# An antibody Fv against a VRR-NUC domain protein

The target is a VRR-NUC domain-containing protein, or possibly one domain of it. The site joins its N-terminal strand to a helical face and the neighbouring loops. All structures and binding effects described here are computed, and none has been measured.

Target sequence: MNPIRIYDSGHRGECRKEYCEQIDSISWLEANYPERWPLIFHCPNEIKASAQHMQRRRKMGVRPGVADIIDFGRHRGAFELKVADSKQASVSRHQMDFLLATAESGGFAAICYGFDQFKLAYADYLAWVAEQEAKAGLG

Starting Fv: VH: QVQLQQSGAELMKPGASVKISCKSTGYDFTKFFMEWIKQRPGHGLEWIGEINPGNGEINYNEKFKGKATFTADTSSNTAYMQLSSLTFEDSAVYYCARFGFYIENQETDYWGQGTSVTVSS VL: DIVMTQSPSSLSASLGGRVTITCKASQDIGTLLGWYQHRPGKGPRLLIHYASTLQPGIPSRFSGGGSGRDYSFNISNLEPEDIATYYCLQFRYLYTFGGGTKLEIK

On the target, Met1 to Ile6 form one side of the site, while Arg93, Met96, Leu100 and Glu104 line the helical face. Asp8, Arg12 and the loop from Ser86 to Ser92 complete it. Binder residues are labelled VH or VL and numbered sequentially along each chain, not by an antibody scheme. Each mutant is compared with the parent sequence, meaning the best design up to that point.

## The N-terminal segment and the helical face

According to the prediction, VL Y50E makes the binder far worse at holding the target. In the parent sequence, this CDR-L2 tyrosine lies against target Met1, whereas the mutant has no reliably modelled binding position. A flexible, nonpolar methionine is a natural partner for an aromatic ring, and glutamate probably offers it too little surface and an unwelcome charge.

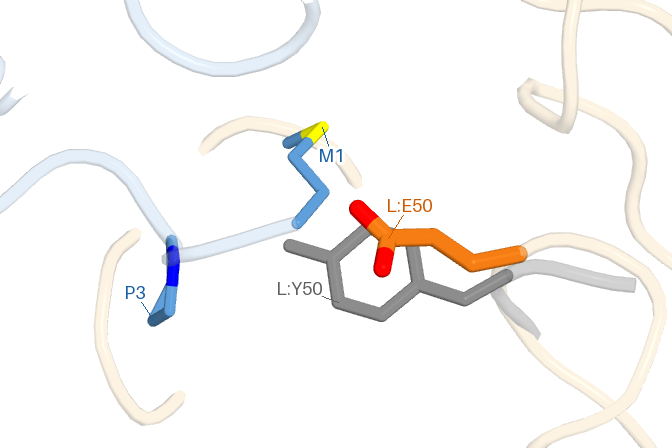
VL Y50E overlaid on the parent pose near target Met1 and Pro3, with the old side chain gray, the new one orange and target residues blue. The close-ups each come from a single predicted structure, whose polar contacts are dashed; the text counts only contacts that most of the models share.

When VH F33M is introduced into the parent sequence, predicted binding declines sharply. Phe33, in CDR-H1, rests against target Arg93, and with methionine the complex cannot be placed with confidence. Both side chains are hydrophobic, so I suspect that what matters is the flat, rigid ring, which suits an arginine lying alongside it.

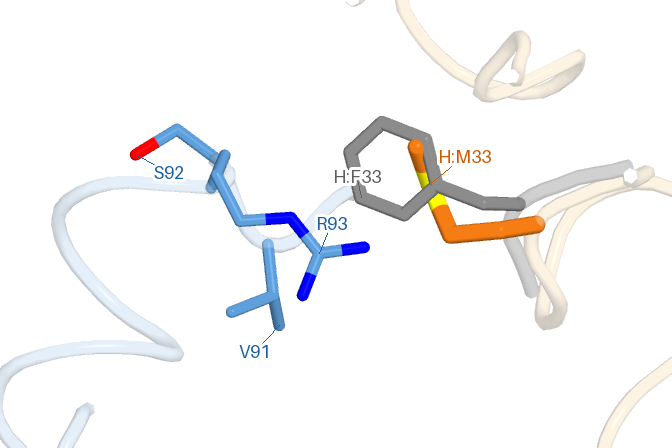
VH F33M overlaid on the parent pose, with target Val91, Ser92 and Arg93.

The VH E104T mutant should bind less tightly than the parent sequence. VH Glu104, in CDR-H3, leans on target Pro3 and Arg5 and shares a main-chain hydrogen bond with Ile4. Threonine keeps that bond and the Arg5 contact, and adds a hydrogen bond to the Ile4 backbone, but it loses Pro3. Elsewhere, VL Thr31 settles against target Glu104 and VL Tyr95 hydrogen-bonds to Arg93. These gains do not compensate, perhaps because threonine is too short to cover the strand.

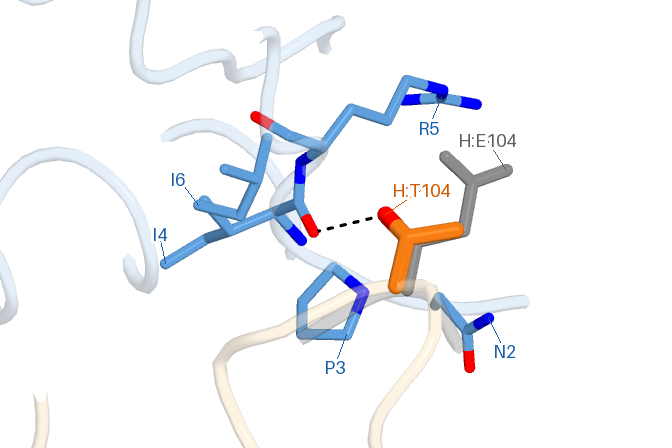
VH E104T beside target Asn2, Pro3, Ile4, Arg5 and Ile6.

## Around target Arg93 and Ile6

Upon VL Y95D, the complex is predicted to form much less readily. This CDR-L3 tyrosine only grazes target Arg93, yet the aspartate mutant has no dependable pose. So slight a contact does not explain the loss. The ring may support neighbouring loops, as aromatics near the junction of VH and VL often do.

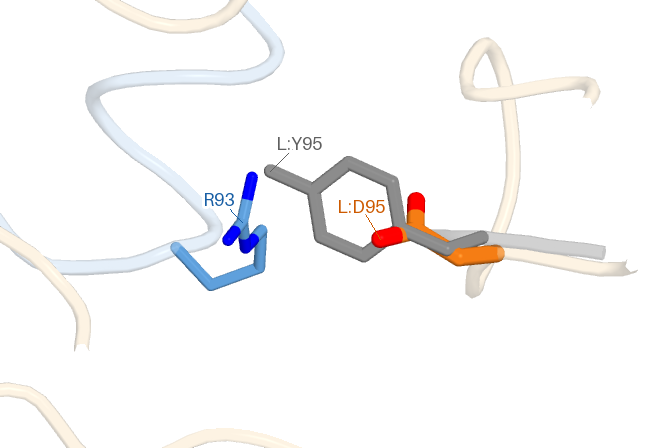
VL Y95D overlaid on the parent pose next to target Arg93.

The prediction has VH N59D greatly weakening the hold on the target. Asn59, in CDR-H2, is also at the fringe of target Arg93, and again the mutant's placement is uncertain. Aspartate has nearly the same shape as asparagine, which points to charge. VH Glu50 and Glu57 already attend this arginine, so another carboxylate may repel them more than it attracts the target.

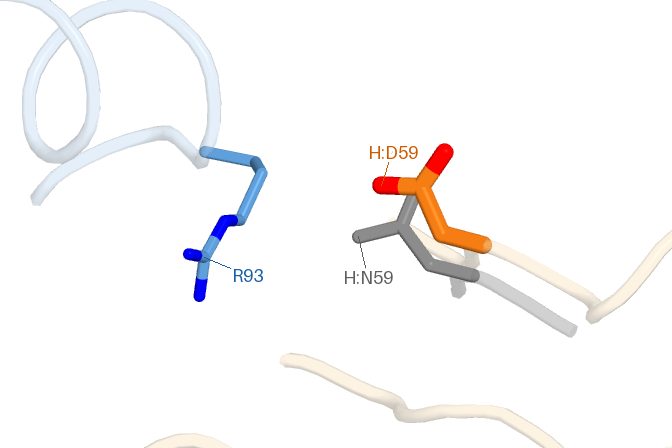
VH N59D near target Arg93.

With VH I103D in the parent sequence, modelled binding falls steeply. Ile103, in CDR-H3, makes a hydrophobic contact with target Ile6, and no convincing complex emerges with aspartate. Pressing a carboxylate against an isoleucine would strip away its water without supplying a polar partner, which is the likely cost.

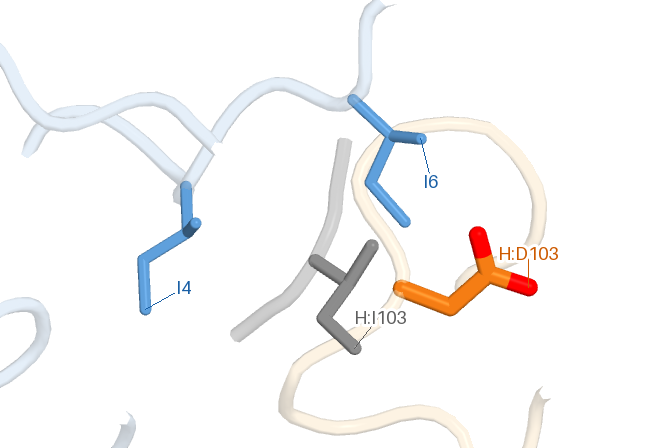
VH I103D overlaid on the parent pose, with target Ile4 and Ile6.

The VH E50D mutant is expected to bind far less tightly than the parent sequence. Glu50, in CDR-H2, forms a salt bridge with target Arg93. Aspartate keeps the charge but is a methylene shorter, and the model can no longer settle on a pose. The bridge appears to need glutamate's reach as well as its charge.

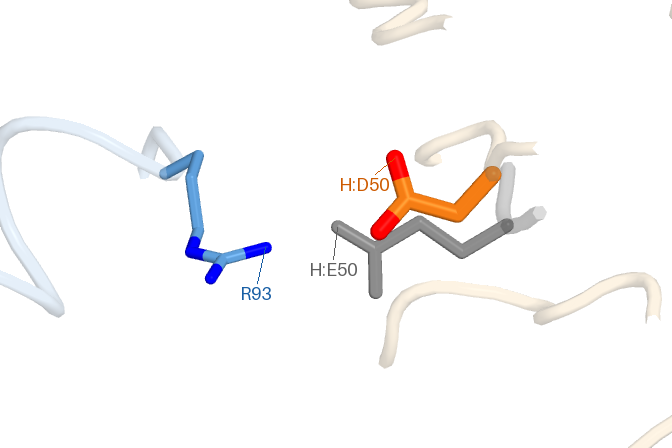
VH E50D beside target Arg93.

## CDR-H3 along the target strand

After VH Y102G, the computed complex forms far less readily. Tyr102 ties the two sides of the site together: its main chain hydrogen-bonds to that of target Ile4, while the residue also hydrogen-bonds to Arg93 and lies over Met96 and Leu100. The glycine mutant gives no trustworthy arrangement. Removing the ring presumably uncovers that hydrophobic patch and may also loosen the loop.

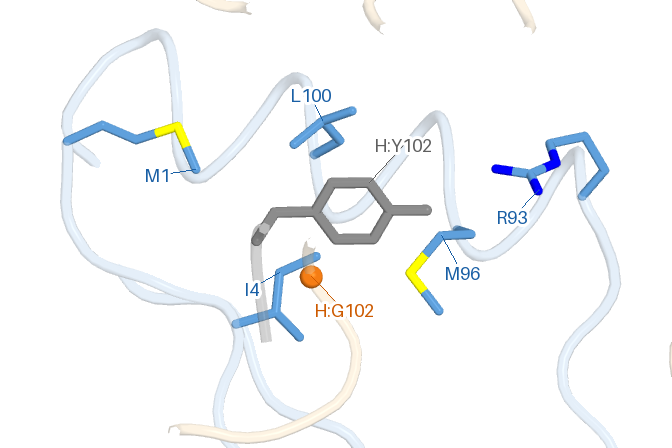
VH Y102G overlaid on the parent pose among target Met1, Ile4, Arg93, Met96 and Leu100.

By the prediction, VH E104Y makes the binder better at holding the target. Like glutamate, tyrosine touches target Pro3 and Arg5 and keeps the main-chain bond to Ile4. Around it, VH Tyr102 and Ile103 now close onto Ile4 and VH Phe33 reaches Ser92, although VL Thr31 loses its backbone hydrogen bond to target Glu104. A broad ring plausibly covers the proline and arginine better than glutamate or the shorter threonine, seating the loop more snugly. This mutant becomes the parent sequence.

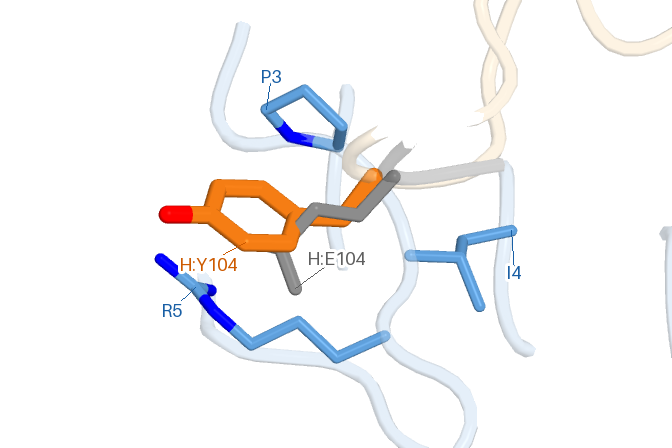
VH E104Y against target Pro3, Ile4 and Arg5.

## The CDR1 loops at the rim

When VL L32F enters the new parent sequence, predicted binding drops heavily. Leu32, in CDR-L1, fits against target Met1, Leu100 and Glu104. Phenylalanine keeps the helix contacts but gives up Met1. VL Thr31 gains hydrogen bonds to target Glu104, while VH Tyr102 leaves Ile4 and VL Tyr50 leaves Pro3. My reading is that the larger side chain eases the binder away from the target's N-terminal segment.

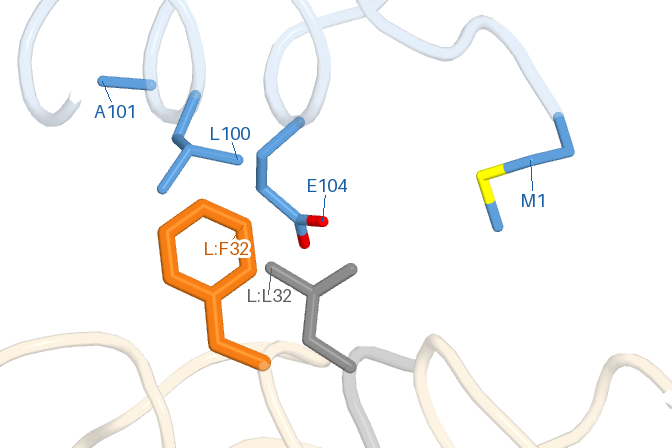
VL L32F with target Met1, Leu100, Ala101 and Glu104.

The VH T30Y mutant should bind more tightly than the parent sequence. Thr30, in CDR-H1, only skims target Ser86, Lys87 and Ala89. Tyrosine lies against Ser86 and Lys87 and hydrogen-bonds to Arg12, so its length and polar tip seem to make use of surface that threonine hardly reaches.

The neighbours adjust too. VH Asp28 gives up Ser86 and Lys87, VH Lys31 trades packing against Tyr113 for Asp8, and VH Phe32 and Glu107 pick up Ile6 and Pro3, respectively. The edit is carried forward alongside VH E104Y.

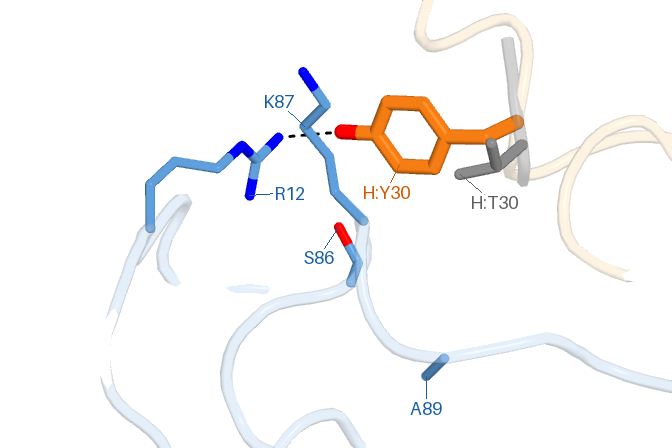
VH T30Y with target Arg12, Ser86, Lys87 and Ala89.

## CDR-H2 at the start of the helix

Upon VH E50K, the complex is expected to form much less readily. The salt bridge from Glu50 to target Arg93 is no longer possible, and the binder's position becomes uncertain. Lysine would set a positive charge against another. Taken with the aspartate mutant, this suggests that the position needs both the right charge and the right length.

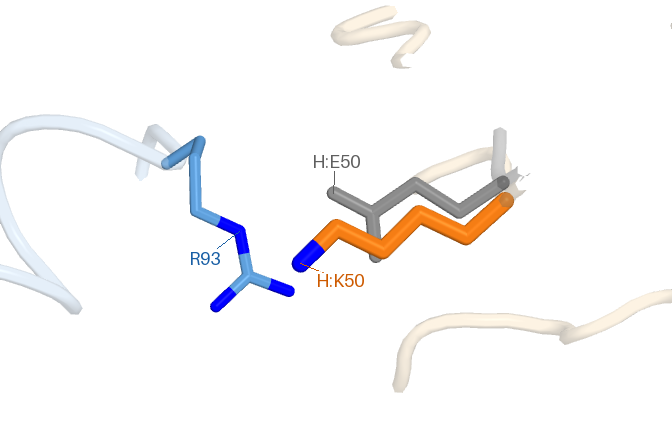
VH E50K overlaid on the parent pose facing target Arg93.

According to the prediction, VH E57F leaves the binder much worse at holding the target. Glu57 lies along target Ser92 and Arg93 and hydrogen-bonds to the Arg93 backbone, but no credible pose is found with phenylalanine. A carboxylate is well suited to the exposed backbone amides near the start of a helix. A phenyl ring cannot take over that role and may also crowd the spot.

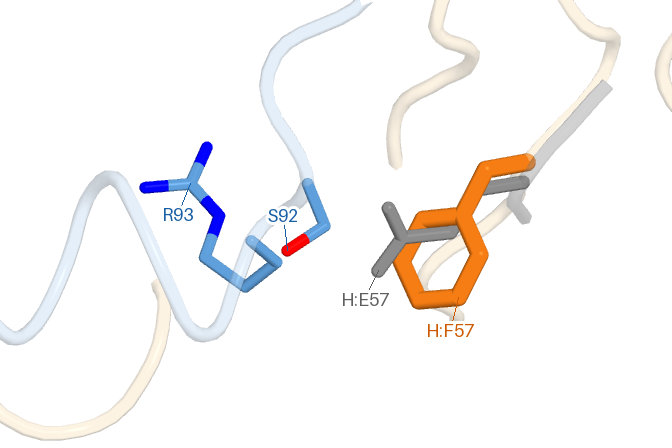
VH E57F overlaid on the parent pose beside target Ser92 and Arg93.

## The aromatic side chains of CDR-H3

When VH Y104F is introduced, predicted binding holds about steady. Phenylalanine retains the contacts with target Pro3 and Arg5 and the main-chain bond to Ile4. VH Tyr102 gains packing against Ile4 and a hydrogen bond to Arg93, and VH Ile103 reaches Met96. In exchange, VH Phe33 loses Ser92 and VL Thr31 loses its hydrogen bonds to target Glu104. The ring therefore seems to matter more than the hydroxyl, and the parent sequence keeps its tyrosine.

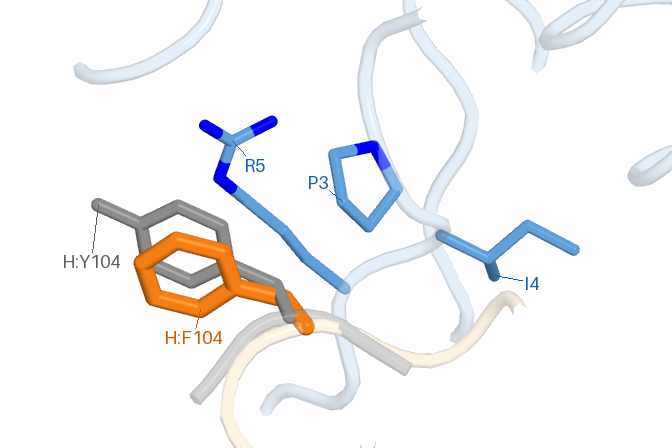
VH Y104F against target Pro3, Ile4 and Arg5.

The VH Y102I mutant should bind less tightly than the parent sequence. Where tyrosine covers target Met96 and Leu100 and pairs with the Ile4 backbone, isoleucine merely brushes Pro3. The loop appears to slip: the main-chain bond to Ile4 passes to VH Ile103, which loses Ile6, and VH Tyr104 loses both Pro3 and its own bond to Ile4. New contacts from VH Lys31 to Tyr113 and VH Asn59 to Arg93 do not make up for this. As with glycine, the likely problem is the missing ring, which hydrophobicity alone does not replace.

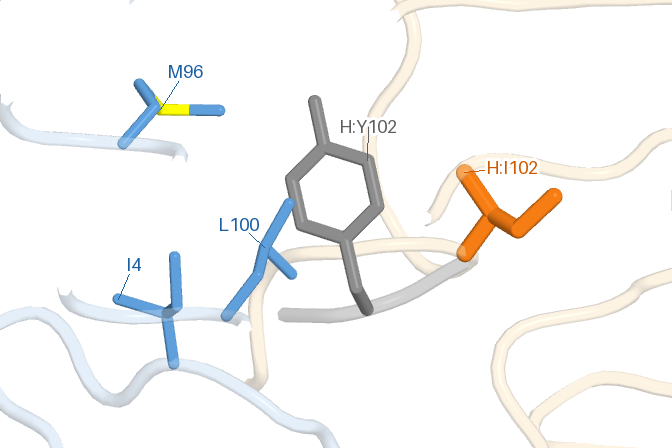
VH Y102I with target Ile4, Met96 and Leu100.

## What this target wants from a binder

The best design carries VH T30Y and VH E104Y. Its interface is modelled with confidence, and it is predicted to bind far better than the starting Fv.

Final Fv: VH: QVQLQQSGAELMKPGASVKISCKSTGYDFYKFFMEWIKQRPGHGLEWIGEINPGNGEINYNEKFKGKATFTADTSSNTAYMQLSSLTFEDSAVYYCARFGFYIYNQETDYWGQGTSVTVSS VL: DIVMTQSPSSLSASLGGRVTITCKASQDIGTLLGWYQHRPGKGPRLLIHYASTLQPGIPSRFSGGGSGRDYSFNISNLEPEDIATYYCLQFRYLYTFGGGTKLEIK

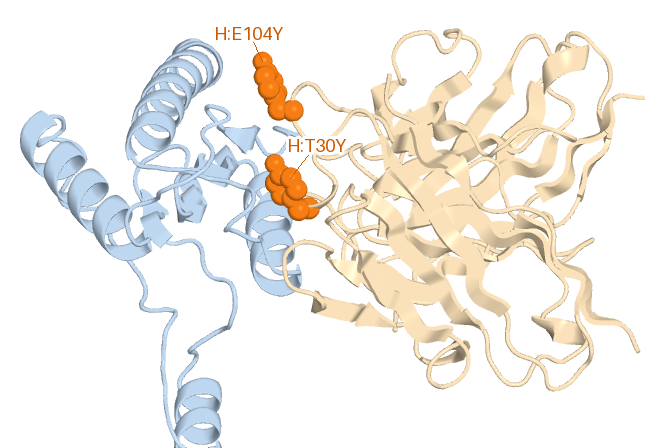
The whole final complex, with the target pale blue, the binder pale orange and side chains that differ from the start as orange spheres.

The predictions favor a CDR-H3 that pairs with the backbone of target Ile4 and covers the surrounding side chains. That means tyrosine at VH 102 over Met96 and Leu100, a hydrophobic residue at VH 103 against Ile6, and tyrosine or phenylalanine at VH 104 over Pro3 and Arg5.

Around target Arg93, they favor the ring of VH Phe33, a full-length glutamate at VH 50, and VH Glu57 as a partner for the backbone. At the rim, VH Tyr30 suits Arg12 and the Ser86 loop, while VL Tyr50 and the moderately sized VL Leu32 suit Met1.

They argue against acids at VH 59 and VL 95 despite the nearby arginine, charges on the nonpolar contacts at VH 103 and VL 50, and smaller side chains at VH 102 and 104. Aromatic rings are no general remedy either, since phenylalanine at VH 57 or VL 32 sharply lowers predicted binding.